The starting design is a 77-residue helical minibinder that rests its second and third helices against chorismate mutase from Chloracidobacterium.

Target sequence: MTLHEYRRLIDETDAQLLALLNRRAELVIAIAHLKHAQGLPVHIPAREMEVLTQVIASNTGPLDDQAVRRLFESIIAESRRLEHRVLGTPEDTPAASHEGR

Starting design: SEAIRRAKKIIREILQDLLEAGYEEEDSFDYYAYGDFLEFMYEAHSKGIITKAQWTELFKYFKEALKEYKEKWRALQ

A model of the two together, with the target as the first chain:
Amino acid sequence: MTLHEYRRLIDETDAQLLALLNRRAELVIAIAHLKHAQGLPVHIPAREMEVLTQVIASNTGPLDDQAVRRLFESIIAESRRLEHRVLGTPEDTPAASHEGR
Amino acid sequence: SEAIRRAKKIIREILQDLLEAGYEEEDSFDYYAYGDFLEFMYEAHSKGIITKAQWTELFKYFKEALKEYKEKWRALQ
Repeated sequence: MTLHEYRRLIDETDAQLLALLNRRAELVIAIAHLKHAQGLPVHIPAREMEVLTQVIASNTGPLDDQAVRRLFESIIAESRRLEHRVLGTPEDTPAASHEGR
Repeated sequence: SEAIRRAKKIIREILQDLLEAGYEEEDSFDYYAYGDFLEFMYEAHSKGIITKAQWTELFKYFKEALKEYKEKWRALQ
């Protein structure tokens, strides 16, 4: 394969990745409305850690586990912003970090 | 295997320590349980003690053990 052919495959892959990210965002919106109706908070640090643990456990490479963690931390952070925007609430400071006991 | 057996023991020690820490909220217990499990898996895998396949097996074990320890935690509230 040529460099041009690999770049075309990357472009196609990026389109699929974007579609999946937006599909995930649609589910985040639906869950945000359900949580709001039940009086649950937007930010649930335990659930976020569960998501990170799951994706890292499932990672077969070639991305290393730290790369996967950083990517999903960004996805989760954007999901929190989206939830607050659709509910019309201000962004909260995280209740705790893993380093804080 | 020996590695799996030892790792399962450490997972239960982690959960027992968290139970004894006396968190007031179940979400705090869950948060630190997942975090401590993840740190242990990173270290064990980086040292070559476990494979990624074993990590996946240990994650399933951890989730079942976590459920058991959350029941114990609720009983103390």

All structures and binding effects described here are computed, not measured.

On binder helix 2, Tyr31, Tyr34, Phe37 and Leu38 cover a helical stretch of the target comprising Pro45, Ala46, Met49, Glu50, Thr53 and Ile56. Binder Tyr32 and Asp36 reach the target's C-terminal tail, and binder Tyr42 meets target Gln66. From helix 3, Trp55, Thr56 and Phe59 gather around target Ala57, while Lys52 forms a salt bridge with target Asp65.

Each design makes two substitutions in the reference, meaning the best binder so far, and is compared with it.

## Design 1

The predicted outcome of Tyr32Ala with Trp55Glu is a loss of binding. In the reference, Tyr32 hydrogen-bonds to the backbone of target Gly100 and Arg101, and Trp55 lies against target Ile56, Ala57 and Asp65. The variant cannot be placed reliably. Removing two rings and introducing an acid near the target's aspartate may both be costly, and neither change is kept.

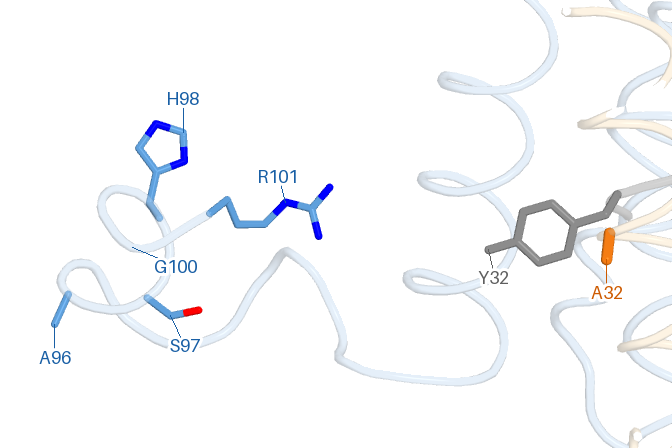
Tyr32Ala near target His98, Gly100 and Arg101, with the old side chain gray, the new one orange and target residues blue. Here and below, any dashes link polar atoms that lie close in one sampled model; a bond that most other predictions lack is treated as absent in the text.

## Design 2

The Asp30Glu and Gly35Lys variant is predicted to bind more strongly than the reference. The old residues only graze the target, whereas Glu30 rests on target Ala46 and Lys35 on target Met49. Binder Asp27 gains a backbone hydrogen bond to target Ala46, and binder Tyr32 loses its bond to target Arg101. Added packing plausibly outweighs the repulsion between Glu30 and target Glu50. This design becomes the reference.

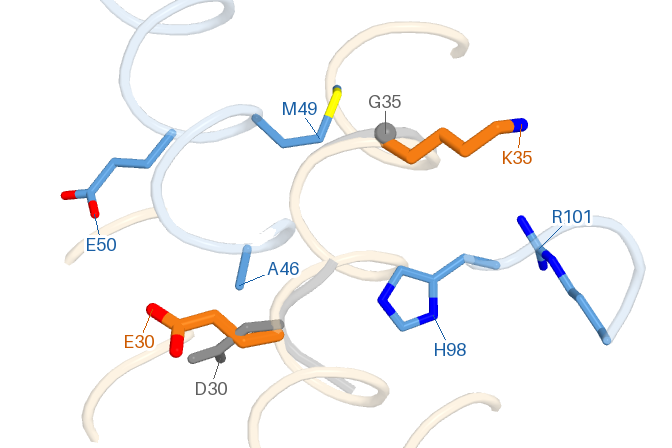
Asp30Glu and Gly35Lys with target Ala46, Met49 and Glu50.

## Design 3

With Tyr31Ile and Tyr34Phe, computed affinity is far lower than the reference's. Tyr31 had covered target Pro45, Ala46 and Met49, while Tyr34 had hydrogen-bonded to target Glu50. No dependable complex emerges, so the missing ring at 31 and the missing hydroxyl at 34 both remain possible causes.

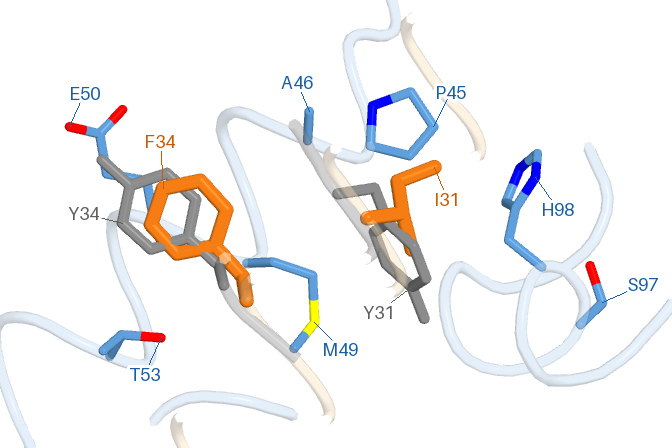
Tyr31Ile and Tyr34Phe with target Pro45, Ala46, Met49, Glu50 and Thr53.

## Design 4

Given Tyr32Phe and Leu38Phe, affinity is predicted to decrease. Tyr32 has no stable contact in this reference, but Phe32 touches target His98 and Arg101. Phe38 keeps leucine's contact with target Ile56 and adds target Met49, Thr53 and Arg69. Elsewhere, despite some gains, binder Asp27 loses its bond to target Ala46 and binder Tyr34 leaves target Thr53, suggesting that the new packing displaces useful contacts.

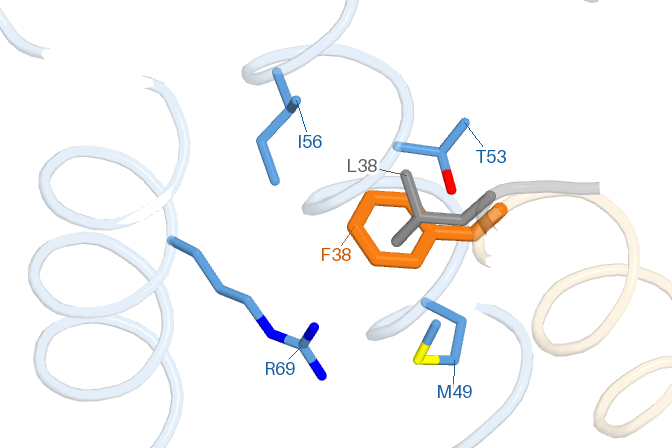
Leu38Phe among target Met49, Thr53, Ile56 and Arg69.

## Design 5

As for Leu18Trp and Trp55Ser, the modelled binder ends up binding worse. Leu18, on helix 1, has no lasting contact with the target, whereas Trp55 covers target Ile56 and Ala57. The variant's position is uncertain. Serine probably cannot replace that nonpolar surface, although a bulky residue at 18 could also disturb the binder's fold.

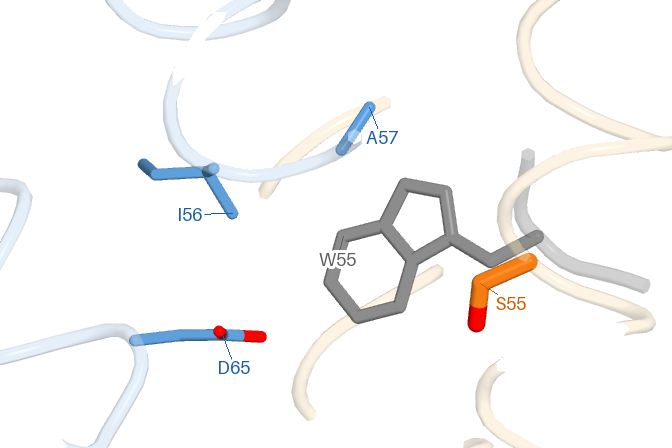
Trp55Ser beside target Ile56, Ala57 and Asp65.

## Design 6

Asp27Asn with Lys52Tyr is expected to weaken binding greatly. In the reference, Asp27 bonds to the backbone of target Ala46, and Lys52 both bonds to the backbone of target Ile56 and pairs with target Asp65. The variant has no convincing binding mode. Tyrosine cannot form the salt bridge, but neutralising position 27 may matter too.

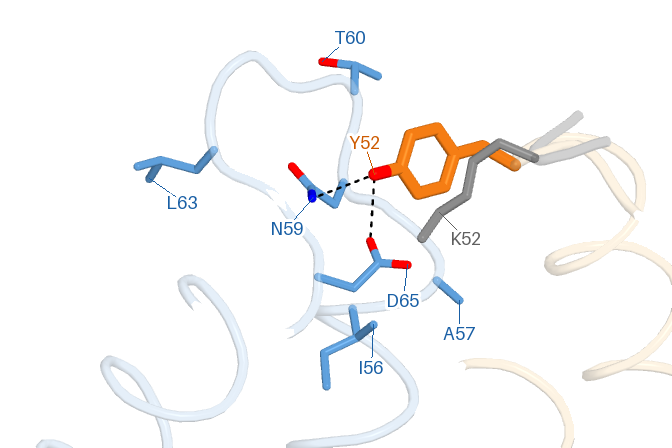
Lys52Tyr near target Ile56, Ala57, Asn59 and Asp65.

## Design 7

The computed result of Phe37Pro and Lys52Gln is a large loss of binding. Phe37 had touched target Thr53, and Lys52 had offset the charge of target Asp65. With no trustworthy arrangement to inspect, the likely explanations are that proline distorts binder helix 2 and that neutral glutamine gives up the salt bridge.

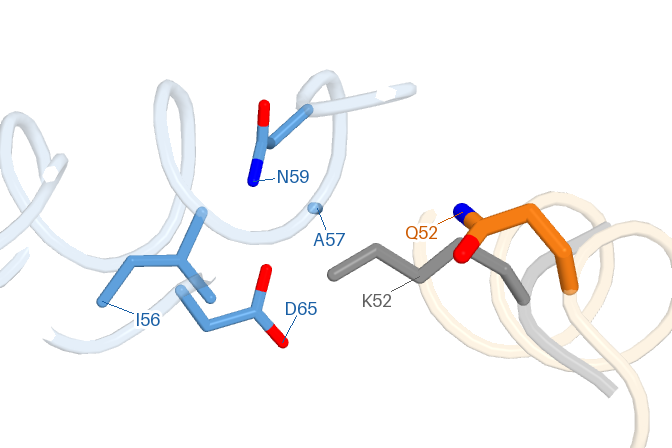
Lys52Gln, laid onto the earlier design's pose, with target Ile56, Ala57, Asn59 and Asp65.

## Design 8

The Tyr31Ser and Leu38Tyr variant is a much weaker predicted binder than the reference. Its placement is unresolved. Serine seems too small to replace Tyr31 across target Pro45, Ala46 and Met49, and tyrosine may crowd the site where Leu38 meets target Ile56.

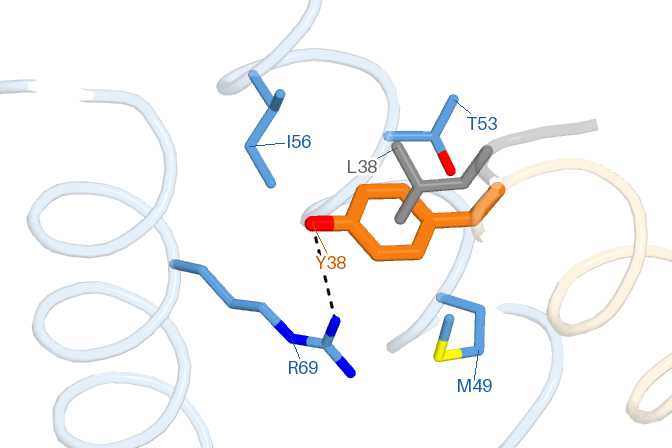
Leu38Tyr among target Met49, Thr53, Ile56 and Arg69.

## Design 9

With Tyr42Leu and Thr56Gln, computed affinity is far higher than the reference's. Tyr42 only brushes the target, whereas Leu42 settles against target Asp65. Gln56 preserves threonine's hydrogen bond to the backbone of target Ala57 and also packs against that residue. Binder Glu39 gains a salt bridge with target Arg69, and binder Lys52 a bond to the backbone of target Asn59. The smaller leucine and longer glutamine may let the helices seat more closely, though their shares cannot be separated. Both pass into the new reference.

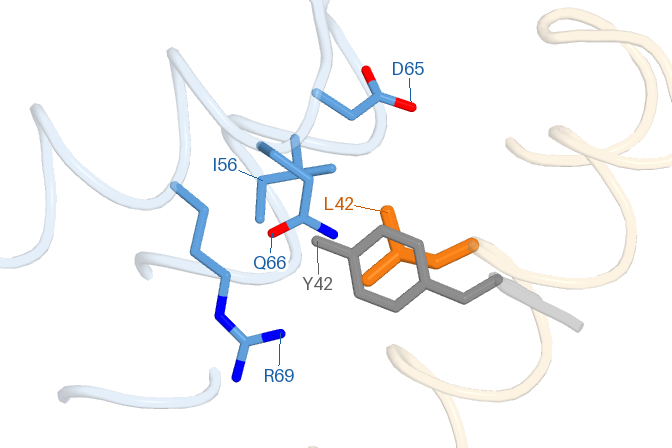
Tyr42Leu with target Ile56, Asp65, Gln66 and Arg69.

## Design 10

Given Glu30Trp and Tyr34Arg, affinity is predicted to fall sharply. Glu30 had rested on target Ala46, and Tyr34 on target Met49, Glu50 and Thr53. The variant cannot be positioned with confidence. Both changes might seem to suit the target's nearby acid, but lost aromatic packing at 34 or excess bulk at 30 apparently counts for more.

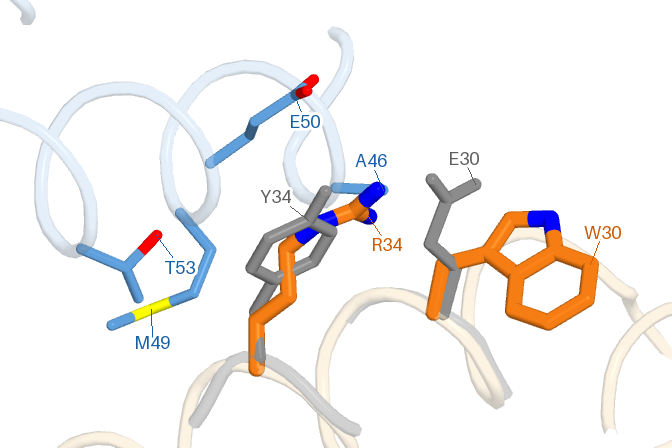
Glu30Trp and Tyr34Arg with target Ala46, Met49, Glu50 and Thr53.

## Design 11

As for Tyr34Arg with Gln56Phe, the modelled binder ends up binding far worse. Arg34 still reaches target Met49 and Glu50 but misses target Thr53, which tyrosine had covered. Phe56 makes no persistent contact where glutamine had bonded to target Ala57, and binder Asp27 stops packing against target Ala46. Both binder helices thus appear to lose some grip.

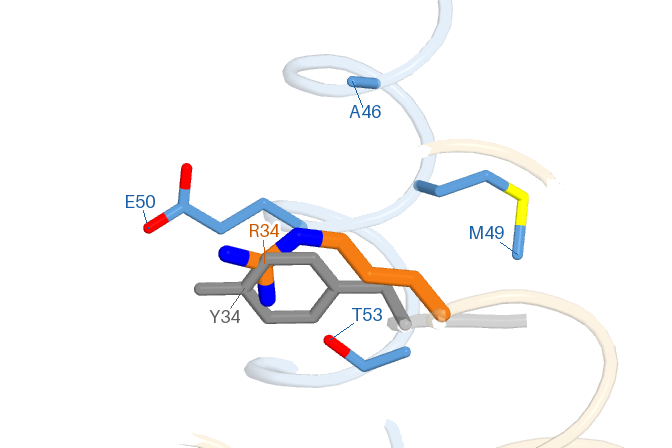
Tyr34Arg beside target Ala46, Met49, Glu50 and Thr53.

## Design 12

Tyr31Phe with Leu38Trp is expected to weaken binding severely. In the reference, Tyr31 spans target Pro45, Ala46, Met49 and His98, and Leu38 touches target Ile56. No reliable complex is obtained. Tryptophan may be too large for position 38, but a need for the hydroxyl at 31 cannot be excluded.

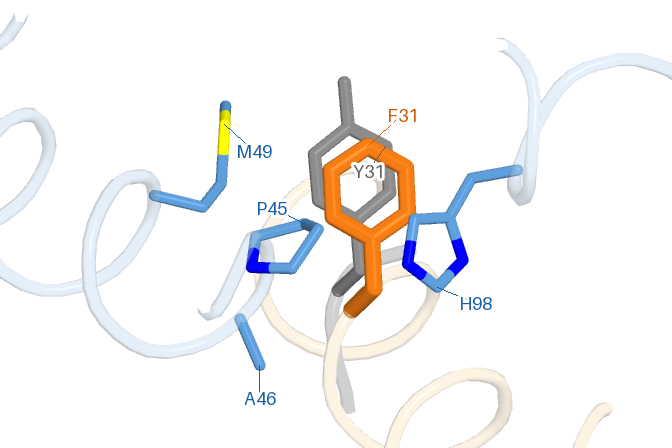
Tyr31Phe with target Pro45, Ala46, Met49 and His98.

## Design 13

The predicted outcome of Tyr31Trp and Tyr32Ser is a large loss of binding. Trp31 retains target Pro45, Ala46 and Met49 but exchanges target His98 for Arg101. Ser32 loses both tyrosine's bond to the backbone of target His98 and its packing against target Arg101. A poorer hold on the target's tail is one reasonable reading.

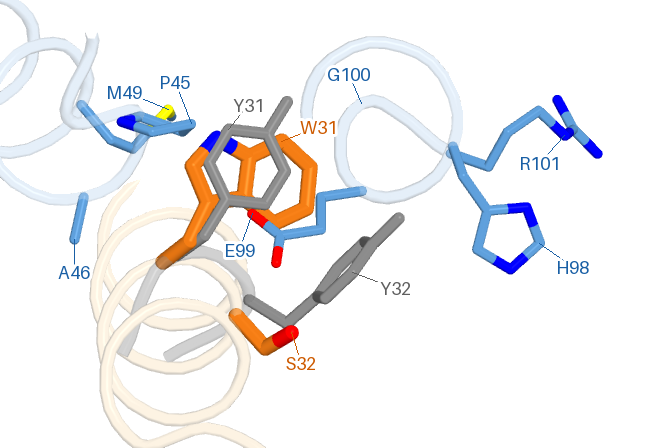
Tyr31Trp and Tyr32Ser with target Pro45, Ala46, Met49, His98 and Arg101.

## Design 14

The Leu38Met and Leu42Phe variant is predicted to bind much more weakly than the reference. Both residues keep the leucines' contacts, with Met38 adding target Met49 and Phe42 adding target Gln66. However, binder Glu39 loses its salt bridge to target Arg69, and binder Asp27 its bond to target His98. That bridge is also absent with Tyr42, so a ring here may hinder it.

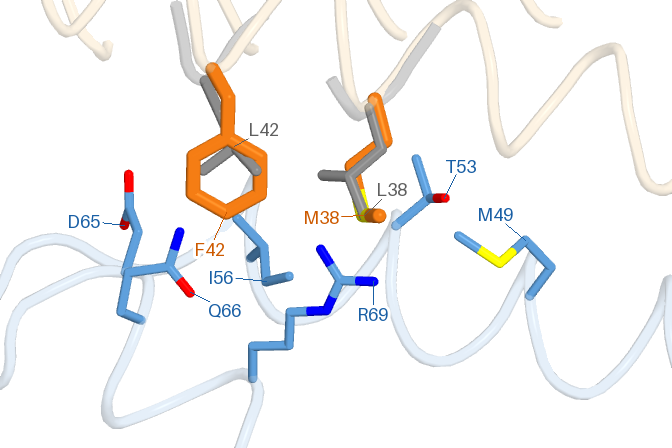
Leu38Met and Leu42Phe with target Met49, Ile56, Asp65, Gln66 and Arg69.

## Design 15

With Tyr31Leu and Gln56Tyr, computed affinity is far below the reference's. Of the broad patch under Tyr31, leucine reaches only target Pro45. Tyr56 gives up the bond to target Ala57 and merely skims target Gln54. Binder Asp27 also detaches from target Ala46 and His98, so the interface seems to loosen at both ends.

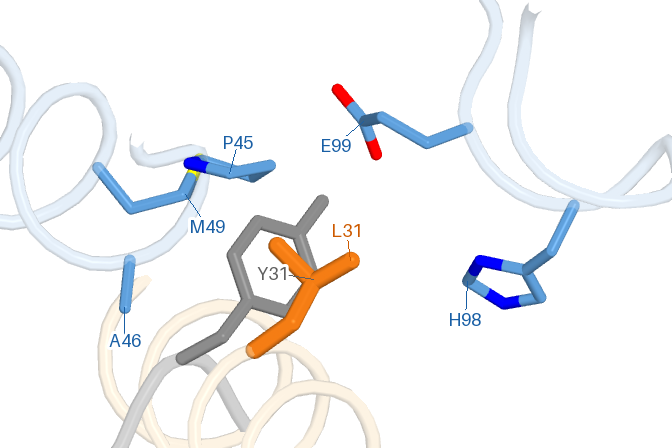
Tyr31Leu with target Pro45, Ala46, Met49, His98 and Glu99.

## Design 16

Given Leu38Ile and Glu39Asp, affinity is predicted to drop steeply. Ile38 touches target Leu52 and Thr53 as well as Ile56, and Asp39 keeps the salt bridge to target Arg69, so local contacts do not explain the result. Binder Asp27 loses target Ala46 and His98, perhaps because altered branching or the shorter acid shifts helix 2.

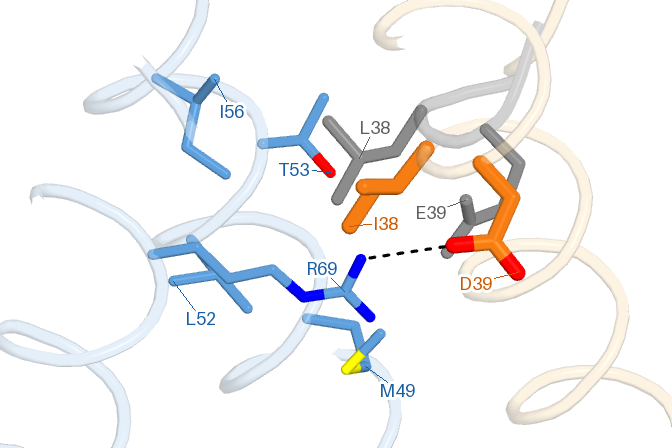
Leu38Ile and Glu39Asp with target Leu52, Thr53, Ile56 and Arg69.

## Design 17

As for Ser28Ala and Phe59Tyr, the modelled binder ends up binding better. Ala28 sits against target His98, which serine had scarcely reached. Tyr59 keeps phenylalanine's packing against target Thr53, Gln54 and Ala57 and adds a hydrogen bond to that glutamine. Binder Tyr31 gains a bond to target Glu99, and binder Leu38 a contact with target Met49. The benefit probably comes from extending an intact interface, and both substitutions are kept.

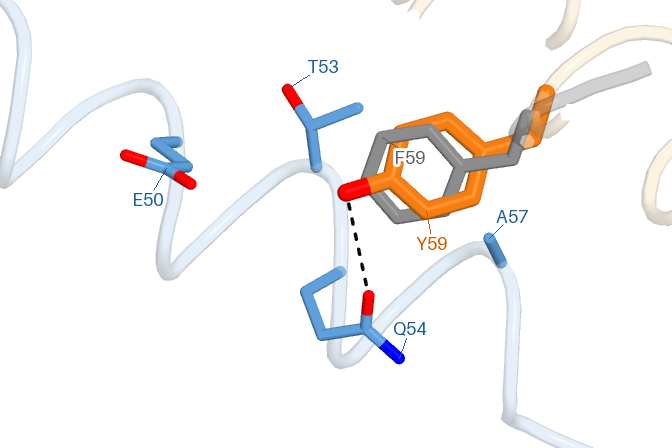
Phe59Tyr with target Glu50, Thr53, Gln54 and Ala57.

## The resulting interface

Design 17 is the best overall, with far stronger predicted binding than the start. It carries Ser28Ala, Asp30Glu, Gly35Lys, Tyr42Leu, Thr56Gln and Phe59Tyr.

Final sequence: SEAIRRAKKIIREILQDLLEAGYEEEDAFEYYAYKDFLEFMLEAHSKGIITKAQWQELYKYFKEALKEYKEKWRALQ

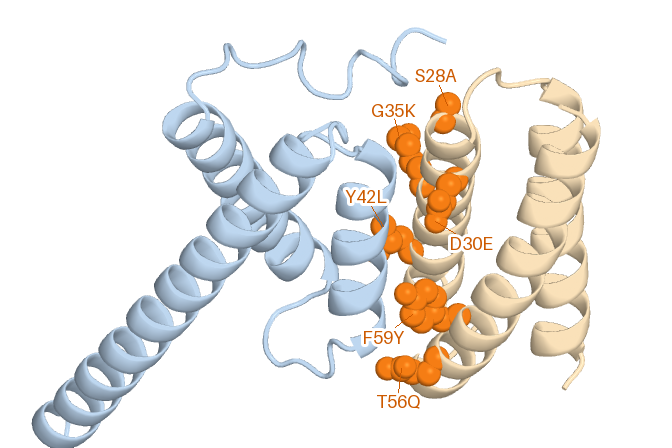
The final complex, with the target pale blue, the binder pale orange and side chains that differ from the start as orange spheres.

Because the substitutions come in pairs, preferences at single positions are inferences. The predictions favor an aromatic face over the target's helix from Pro45 to Ala57, with tyrosines at binder positions 31, 34 and 59, tryptophan at 55, and the original Phe37 left in place. Leucine is preferred at binder positions 38 and 42, and side chains long enough to reach the target at 30 and 35. Binder Ala28 and Tyr32 suit the target's tail.

Around this face, the predictions favor polar anchors: binder Lys52 for target Asp65, binder Glu39 for target Arg69, and binder Asp27 and Gln56 for the backbone of target Ala46 and Ala57, respectively. They disfavor designs that replace binder Tyr31, Tyr34, Lys52 or Trp55, put proline in helix 2, or place rings at 38, 42 or 56. Even conservative changes call for care, since extra local packing can accompany weaker predicted binding when these anchors are lost.